Q: The target is eukaryotic translation initiation factor 5A from Hexamitinae: MSASGDPSYPKAAGELGKGDYIVIQDKFPCKISEYSSSKTGKHGHAKASITAIDIFTGKKYEDSCPTSHNVNCPHVFTFNYQMTSYDDEYIQYIDDAGIEGEIQRPTFPEGLDTQLVEAFETAMNDSINIVITVQTAMGTCQVMSFRTDRN

The starting design is an 85-residue minibinder: QLSQLSPEQQQRLRELMAQIREARRELKARGENPAAVLGSEDDPNFLMNLQFKMMMSDDEEEKEEIFEIFERQLEKLQERLEELQ

Here is the predicted structure of the unmutated complex.
Amino acid sequence: MSASGDPSYPKAAGELGKGDYIVIQDKFPCKISEYSSSKTGKHGHAKASITAIDIFTGKKYEDSCPTSHNVNCPHVFTFNYQMTSYDDEYIQYIDDAGIEGEIQRPTFPEGLDTQLVEAFETAMNDSINIVITVQTAMGTCQVMSFRTDRN
Amino acid sequence: QLSQLSPEQQQRLRELMAQIREARRELKARGENPAAVLGSEDDPNFLMNLQFKMMMSDDEEEKEEIFEIFERQLEKLQERLEELQ
């Protein structure tokens, strides 16, 4: 699917919409939260007005450009892992193939880390698994959410 | 995301990651910081990005280079653990 090693790909701004991903300032993978386009005057060129939220930090960006202009779009990947333990800095997990890993405890969204650890402690008592969702884009990876999964 | 790893490569990676995690856990239990042993290669983003790169690669030489990086990490951790005996 994705090009080997290339962190982003070009796409015309007019082909984007709410929910799509865009690279801001050549380095921030963001998800579009607001999108509109309009023409100025009867002979004007269409302009896209884009509001985008950094998927890892929540920072808001606003941008506008002609709809025919190519922008960069990040390759975004999503993985689901079973959480197996945690310590003061990391969450340990295992994937479907039995491959183990560690990922830093999340700092965004606010409250996610506390909710995750509390859910895991409760799950240990009740034979419930915690499945973390990890997103990666442009050299960054983070736990974005989690769910419970009954054995 | 479809893995480009053969079943043999998946087993190799599984065994490597399990050994690295156990070595890191043992170092931490002895009061050592794995970052002092591995330096910048202890960064979780670095390790996860290497795993993703290996899983998505159709280049067998690239995959082997990444395996060698993980094998070197394991060797460094094991050497430090033996020094602590």
């Amino acid at each position: 699917m994705s090009a080997s090693g290339d962190p982003s790909y070009p796409k015309a701004a007019g082909e984007l919409g709410k929910g799509d991903y865009i690279v801001i300032q050549d380095k921030f993978p963001c998800k579009i939260s607001e999108y509109s386009s309009s023409k100025t005057g009867k002979h004007g060129h269409a302009k896209a007005s884009i509001t985008a939220i950094d998927i890892f930090t929540g920072k808001k960006y606003e941008d506008s450009c002609p709809t025919s202009h190519n922008v960069n779009c990040p390759h975004v990947f999503t993985f689901n892992y079973q959480m197996t333990s945690y310590d003061d800095e990391y969450i340990q997990y295992i994937d479907d193939a039995g491959i183990e890993g560690e990922i830093q405890r999340p700092t965004f969204p606010e409250g996610l880390d506390t909710q995750l650890v509390e859910a895991f402690e409760t799950a240990m008592n009740d034979s419930i698994n915690i499945v973390i969702t990890v997103q990666t884009a442009m050299g960054t990876c983070q736990v974005m959410s989690f769910r419970t999964d009954r054995n | 995301q479809l893995s480009q790893l053969s079943p043999e490569q998946q087993q190799r990676l599984r065994e490597l990651m399990a050994q690295i995690r156990e070595a890191r856990r043992e170092l931490k239990a002895r009061g050592e910081n794995p970052a002092a042993v591995l330096g910048s290669e202890d960064d979780p983003n670095f390790l996860m990005n290497l795993q993703f790169k290996m899983m998505m690669s159709d280049d067998e030489e690239e995959k082997e280079e990444i395996f060698e990086i993980f094998e070197r990490q394991l060797e460094k951790l094991q050497e430090r653990l033996e020094e602590l005996q």

Where do they meet?

A: Mostly along the target's strands, which offer an aromatic patch (Phe77, Phe79, Tyr81, Tyr93), hydrophobic Ile99 and several acids (Asp87, Asp95, Glu100, Glu102). The binder covers this site with helices 1 and 3 and the loop before helix 3. All structures and binding effects here are computed, and only experiments could confirm them.

Q: What happens with histidine in place of Phe52, in the binder's helix 3?

A: Predicted binding is about the same. Phenylalanine rests against target Phe79 and Thr136; histidine keeps the former and trades the latter for a hydrogen bond to target Tyr81, apparently an even exchange. The starting design remains the running best.

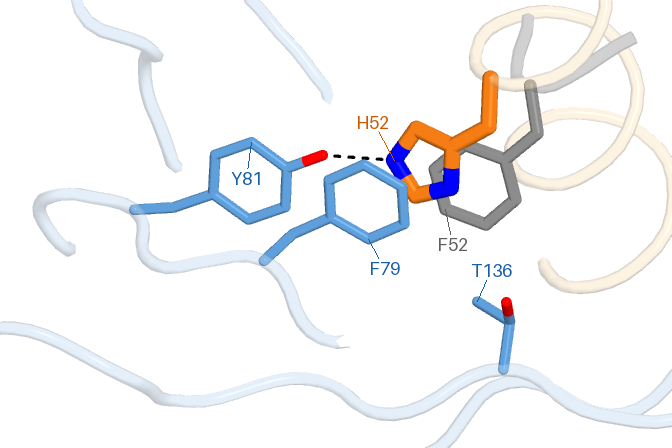
Histidine (orange) in place of Phe52 (gray), with target Phe79, Tyr81 and Thr136 (blue). In every panel, a dashed line is a polar contact in that particular model; the text counts only contacts that most of the models share.

Q: And leucine in place of Gln1, asparagine in place of Arg21 and phenylalanine in place of Lys28?

A: Expected affinity hardly moves, so the edits are dropped. Leu1 adds contact with target Phe79, perhaps offsetting helix 1's lost salt bridges to target Glu100 and Asp87.

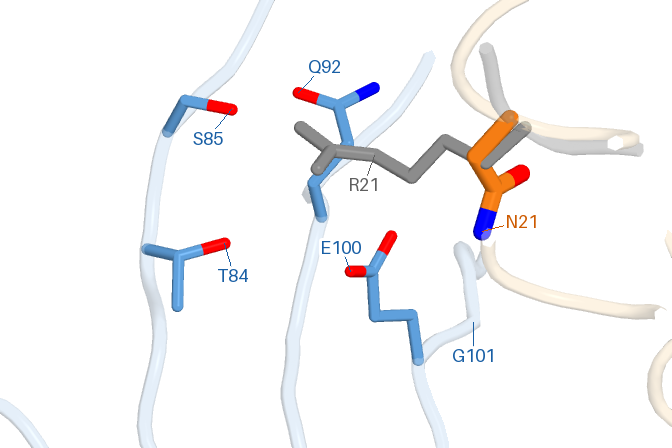
Asparagine in place of Arg21, with target Ser85, Gln92 and Glu100.

Q: What about isoleucine in place of Gln10, arginine in place of Gln51 and histidine in place of Phe52?

A: This candidate is predicted to improve binding and becomes the running best. Gln51, in helix 3, only grazes the target, whereas the longer, positive arginine forms a salt bridge with target Asp95 and hydrogen bonds to target Tyr93 and the backbone of Ile99 and Glu100. Ile10 makes little contact and His52 alone is neutral, so Arg51 is the likeliest contributor, though no candidate isolates it.

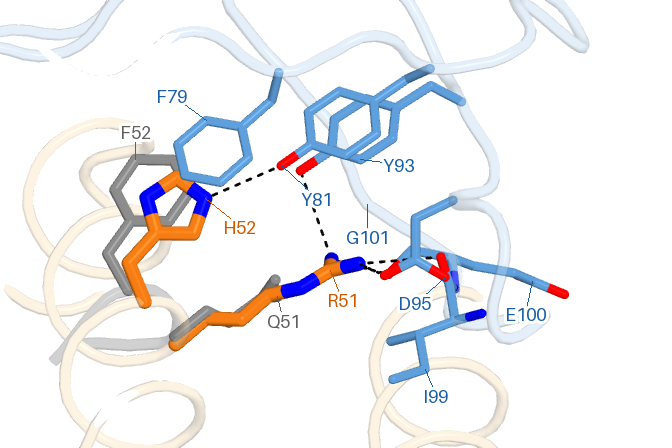
Arginine in place of Gln51 and histidine in place of Phe52, with target Phe79, Tyr93 and Asp95.

Q: Next, isoleucine in place of Arg24 and valine in place of Ser40?

A: The pair is expected to enhance affinity and is carried forward. The contacts don't explain why. Position 24, in helix 1, gives up a salt bridge to target Glu102, and loop position 40 has no lasting contact either way. Binder Arg21 shifts to lie along target Glu100, Gly101 and Glu102.

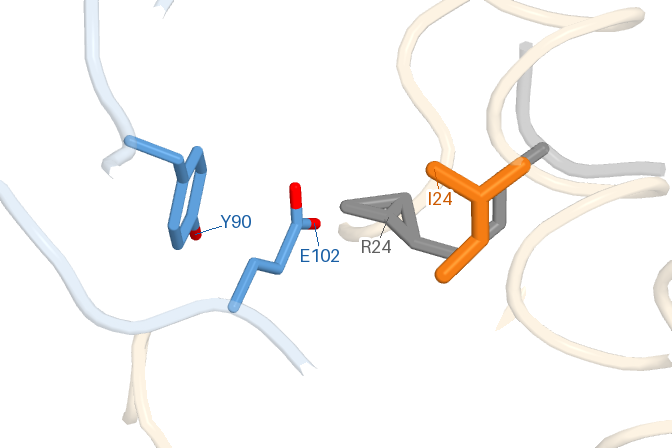
Isoleucine in place of Arg24, with target Tyr90 and Glu102.

Q: How about phenylalanine in place of Gln1, proline in place of Ile24 and isoleucine in place of Met55?

A: They are predicted to impair binding greatly. Phe1 settles against target Phe77 and Phe79, but position 55 loses its contact with target Phe79. Proline, lacking a backbone hydrogen bond donor, may also distort helix 1.

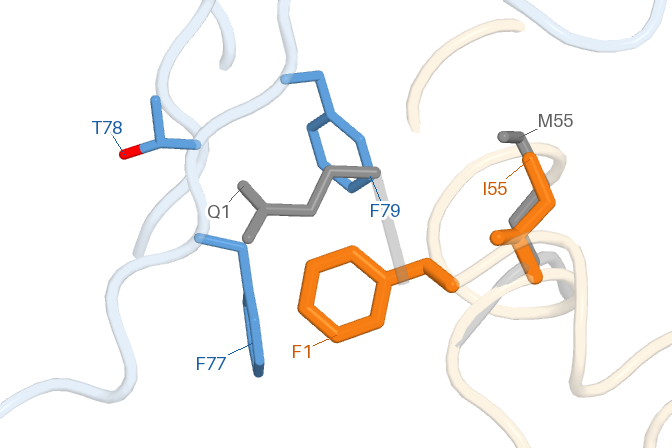
Phenylalanine in place of Gln1 and isoleucine in place of Met55, with target Phe77 and Phe79, the old binder overlaid on the new pose.

Q: And aspartate in place of Met17, glutamine in place of Arg21 and alanine in place of Arg51?

A: These are expected to reduce affinity sharply, and the binder cannot be placed reliably. In the running best, Met17 covers target Ile99 while the arginines pair with target Glu102 and Asp95. Removing two positive charges and adding a negative one probably suits this acidic surface poorly.

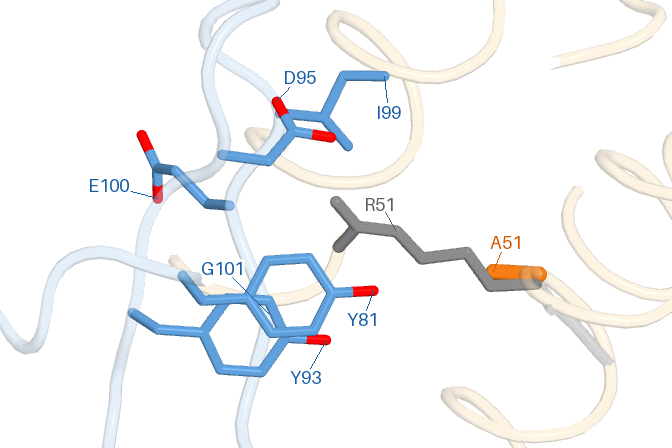
Alanine in place of Arg51, overlaid on the earlier pose, with target Tyr93, Asp95 and Ile99.

Q: What of phenylalanine in place of Ile10, lysine in place of Leu13 and lysine in place of Arg51?

A: The set is predicted to impair binding severely, leaving the new contacts uncertain. Lys13 puts a charge where leucine meets target Ile99. Lys51 stays positive but may not reproduce arginine's spread of hydrogen bonds. Any of the three edits could contribute.

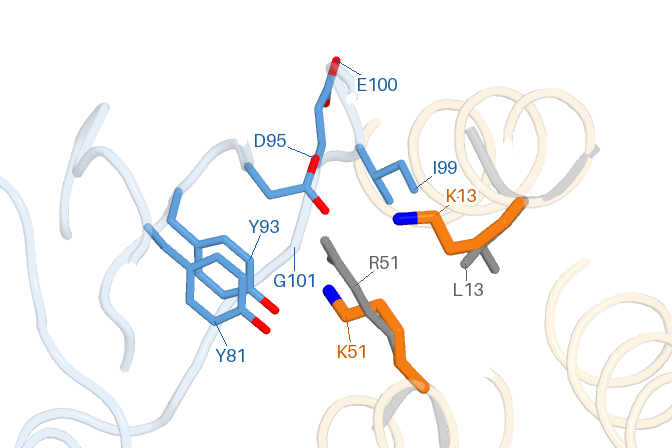
Lysine in place of both Arg51 and Leu13, overlaid on the earlier pose, with target Tyr93, Asp95 and Ile99.

Q: What does alanine in place of Asn49 do?

A: It is expected to reduce affinity, so the running best stands. From helix 3, asparagine hydrogen bonds to the backbone of target Gly139, which alanine's methyl group cannot do. Neighbouring binder Met48 also loses touch with target Ile103 and Val134, suggesting that the bond helps seat the helix.

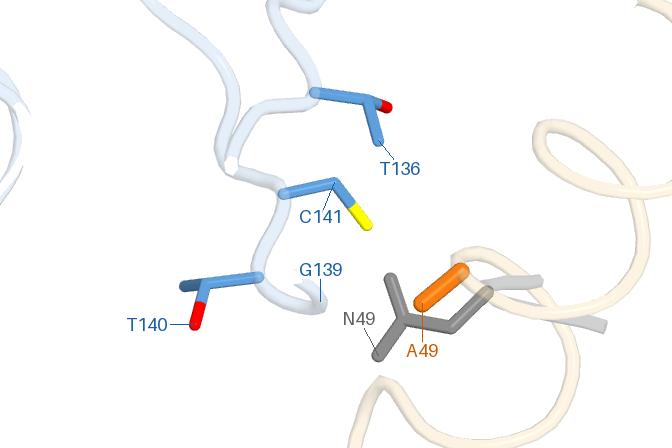
Alanine in place of Asn49, with target Gly139 and Cys141.

Q: And glutamate in place of Met48?

A: This edit is predicted to improve binding and joins the running best. Methionine lies among target Tyr81, Tyr93, Ile103, Val134 and Cys141. Glutamate gives up most of that packing but hydrogen bonds to target Tyr93 and the backbone of Glu102, while binder His52 gains contact with target Tyr81 and Cys141. Well-placed polar bonds seem to outweigh hydrophobic coverage here, despite the nearby acids.

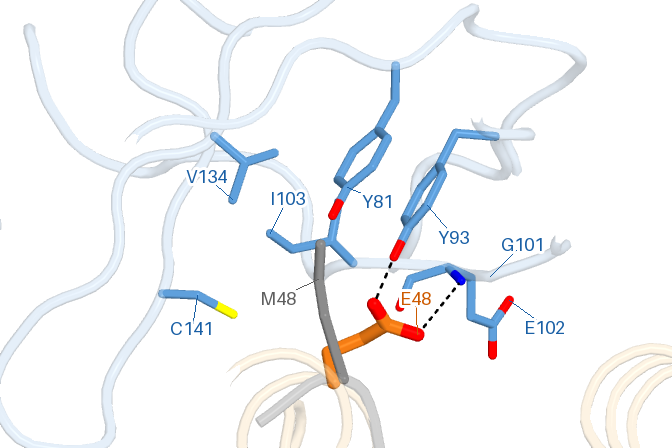
Glutamate in place of Met48, with target Tyr81, Tyr93 and Glu102.

Q: How about tryptophan in place of both Lys28 and Asn45, with tyrosine in place of Arg51?

A: Together they are expected to reduce affinity greatly, and no dependable arrangement emerges. The edits remove Lys28's salt bridges to target Asp87 and Glu102, Arg51's to target Asp95, and the Asn45 amide that bonds to the target backbone. Bulky rings are probably poor substitutes.

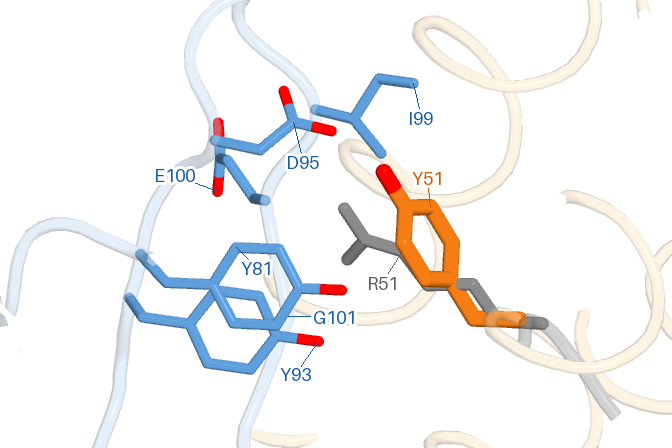
Tyrosine in place of Arg51, overlaid on the earlier pose, with target Tyr93 and Asp95.

Q: Leucine in place of Met54?

A: Predicted binding is essentially unchanged, and methionine stays. Although this position is in helix 3, neither side chain holds a contact with the target.

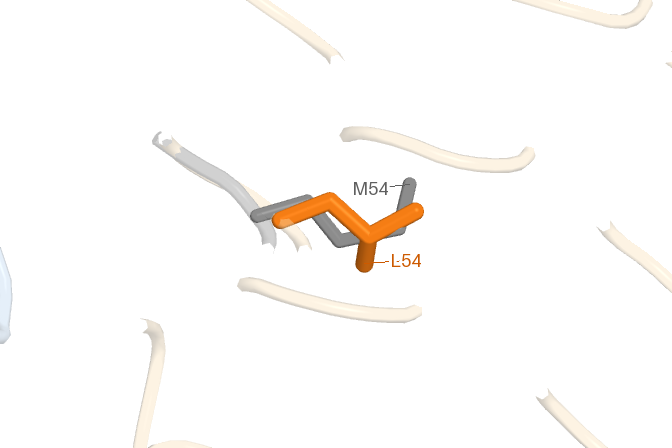
Leucine in place of Met54, with no target residue close enough to show.

Q: What about glutamate in place of Gln4 and arginine in place of Ile24?

A: Affinity is expected to stay level, and neither is kept. Loop position 4 has no stable contact. Arg24 regains its salt bridge to target Glu102, while binder Arg21 switches from that acid to target Glu100, so the charges may simply be trading partners.

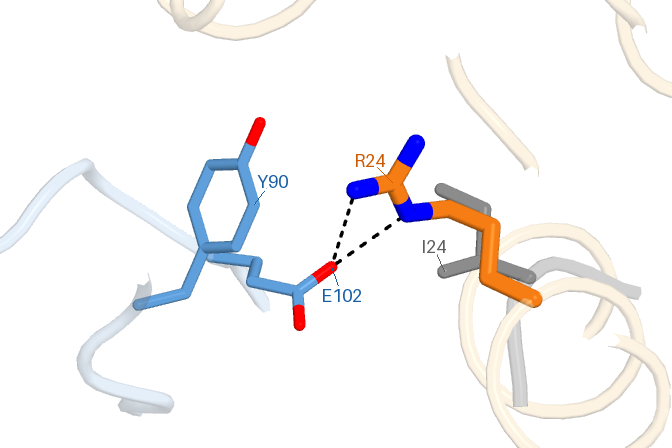
Arginine in place of Ile24, with target Tyr90 and Glu102.

Q: And glutamine in place of Pro34, in helix 2?

A: No real change in binding is predicted, so proline remains. Glutamine reaches target Tyr90 and hydrogen bonds to target Glu102, contacts that proline lacks. The new bond may merely replace one with water.

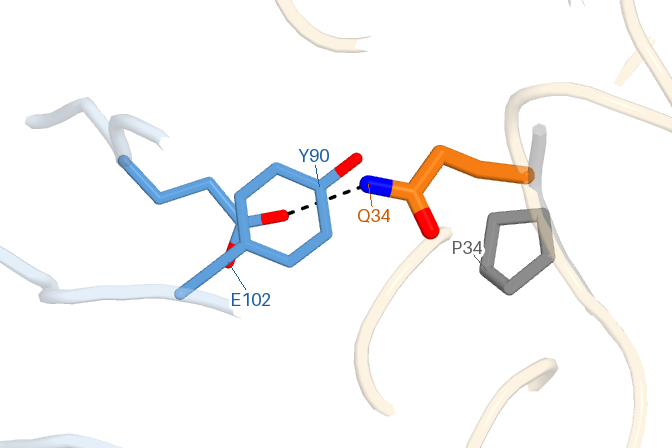
Glutamine in place of Pro34, with target Tyr90 and Glu102.

Q: What follows from glutamate in place of Arg14, alanine in place of Pro44 and tyrosine in place of His52?

A: This candidate is predicted to impair binding heavily, and its placement is uncertain. In the running best, Arg14 bonds to the backbone of target Ala97, Pro44 meets target Tyr90 and Gln104, and His52 nestles against target Phe79 and Tyr81. Charge reversal, a looser loop or crowding by tyrosine could each matter.

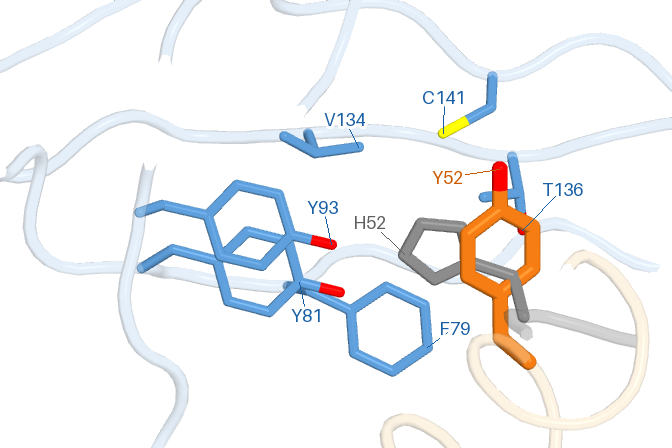
Tyrosine in place of His52, with target Phe79, Tyr81 and Thr136.

Q: Then tyrosine in place of Lys28 and glutamate in place of Pro44?

A: The two are expected to reduce affinity. Tyr28 only brushes target Tyr90, forfeiting lysine's salt bridges. Glu44 still touches target Gln104, but the loop's backbone bond to target Tyr90 disappears. Either loss might be responsible.

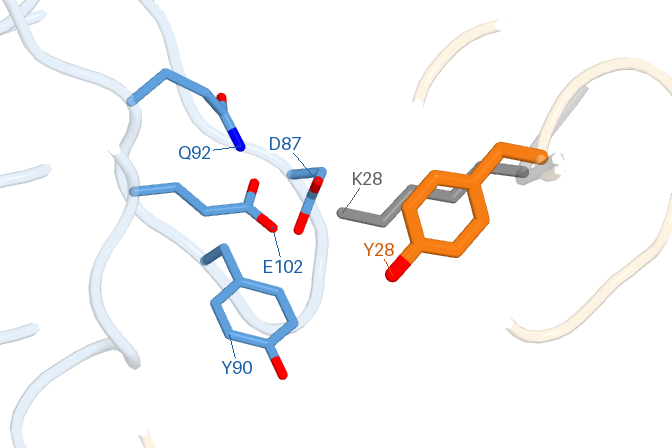
Tyrosine in place of Lys28, with target Asp87, Tyr90 and Glu102.

Q: Arginine in place of the binder's Glu79?

A: Predicted affinity is much the same, and the edit is set aside. This helix 4 position makes no persistent target contact with either charge.

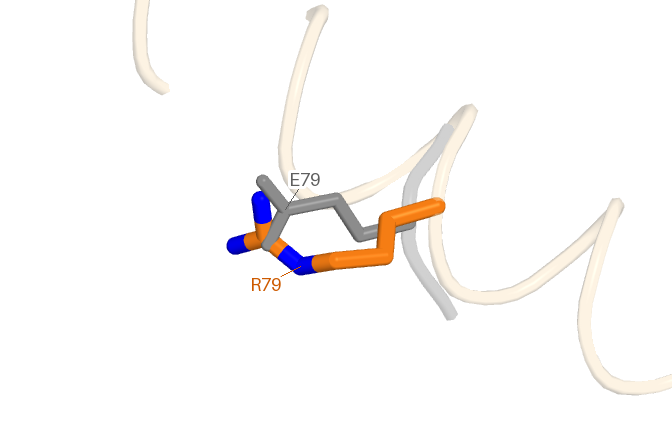
Arginine in place of Glu79, with no target residue close enough to show.

Q: How about tyrosine in place of Arg14, histidine in place of Arg21 and lysine in place of Asn49?

A: Binding is predicted to hold steady, leaving the running best as it is. Tyr14 loses the bond to target Ala97 and His21 the salt bridge to target Glu102, but both preserve the packing. Lys49 still bonds to the backbone of target Gly139, and a new salt bridge from binder Arg25 to target Glu100 may compensate for the losses.

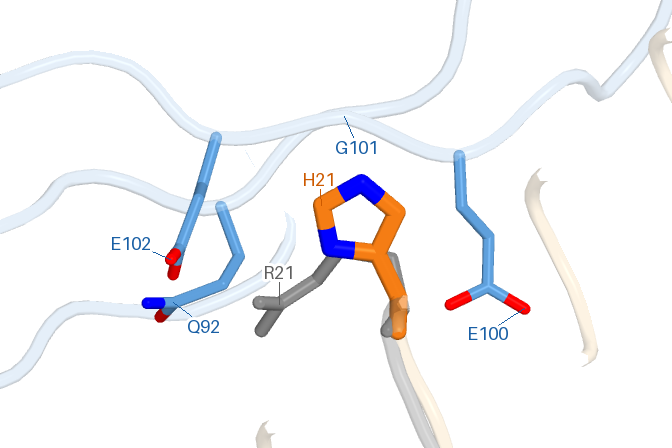
Histidine in place of Arg21, with target Glu100, Gly101 and Glu102.

Q: And arginine in place of Lys28 with glycine in place of Asn45?

A: This pairing is predicted to impair binding. Arg28 keeps both salt bridges, whereas Gly45 loses asparagine's hydrogen bonds to the backbone of target Gln104 and Cys141. Binder Pro44 also loses its bond to target Tyr90. That points to a loosened loop, although the edits aren't separated.

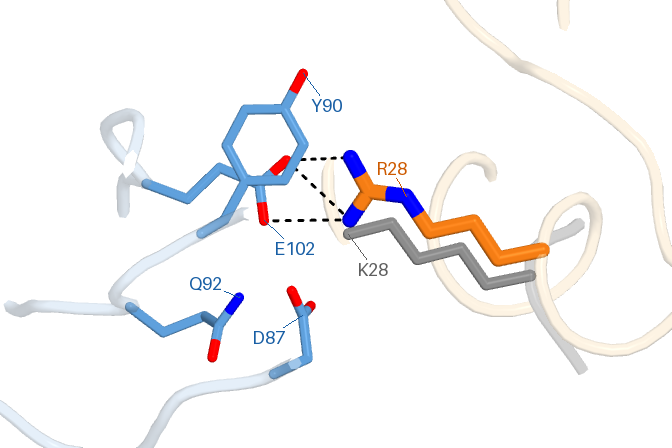
Arginine in place of Lys28, with target Asp87, Tyr90 and Glu102.

Q: Which design comes out best overall?

A: The one carrying Ile10, Ile24, Val40, Glu48, Arg51 and His52, a combination expected to enhance affinity greatly over the start: QLSQLSPEQIQRLRELMAQIREAIRELKARGENPAAVLGVEDDPNFLENLRHKMMMSDDEEEKEEIFEIFERQLEKLQERLEELQ

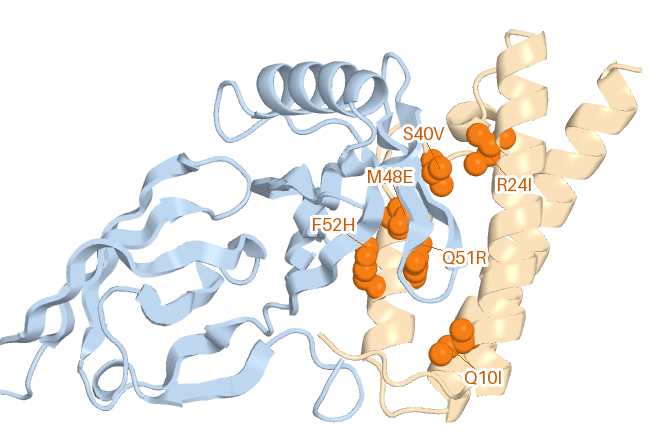
The final complex, with the target pale blue, the binder pale orange and side chains that differ from the start as orange spheres.

Q: So what does this target want from a binder?

A: The predictions favor a polar centre on helix 3: glutamate at 48 and arginine at 51, both bonding to target Tyr93, with the arginine also pairing with target Asp95. Position 49 appears to need a donor that reaches the target backbone at Gly139, as asparagine and lysine do. Histidine or phenylalanine at 52, with Met55 and Met56, covers the target's aromatic patch.

Around that centre, they favor hydrophobic Leu13 and Met17 over target Ile99, Pro44 and Asn45 anchoring the loop, and positive side chains at 21 and 28 facing the target's acids, though some candidates lose those charges at no net predicted cost.

They disfavor alanine at 49. On the weaker evidence of combined edits, they also argue against replacing Arg51, Pro44 or Asn45, putting charges at 13 or 17, making 14 acidic, or placing proline within helix 1.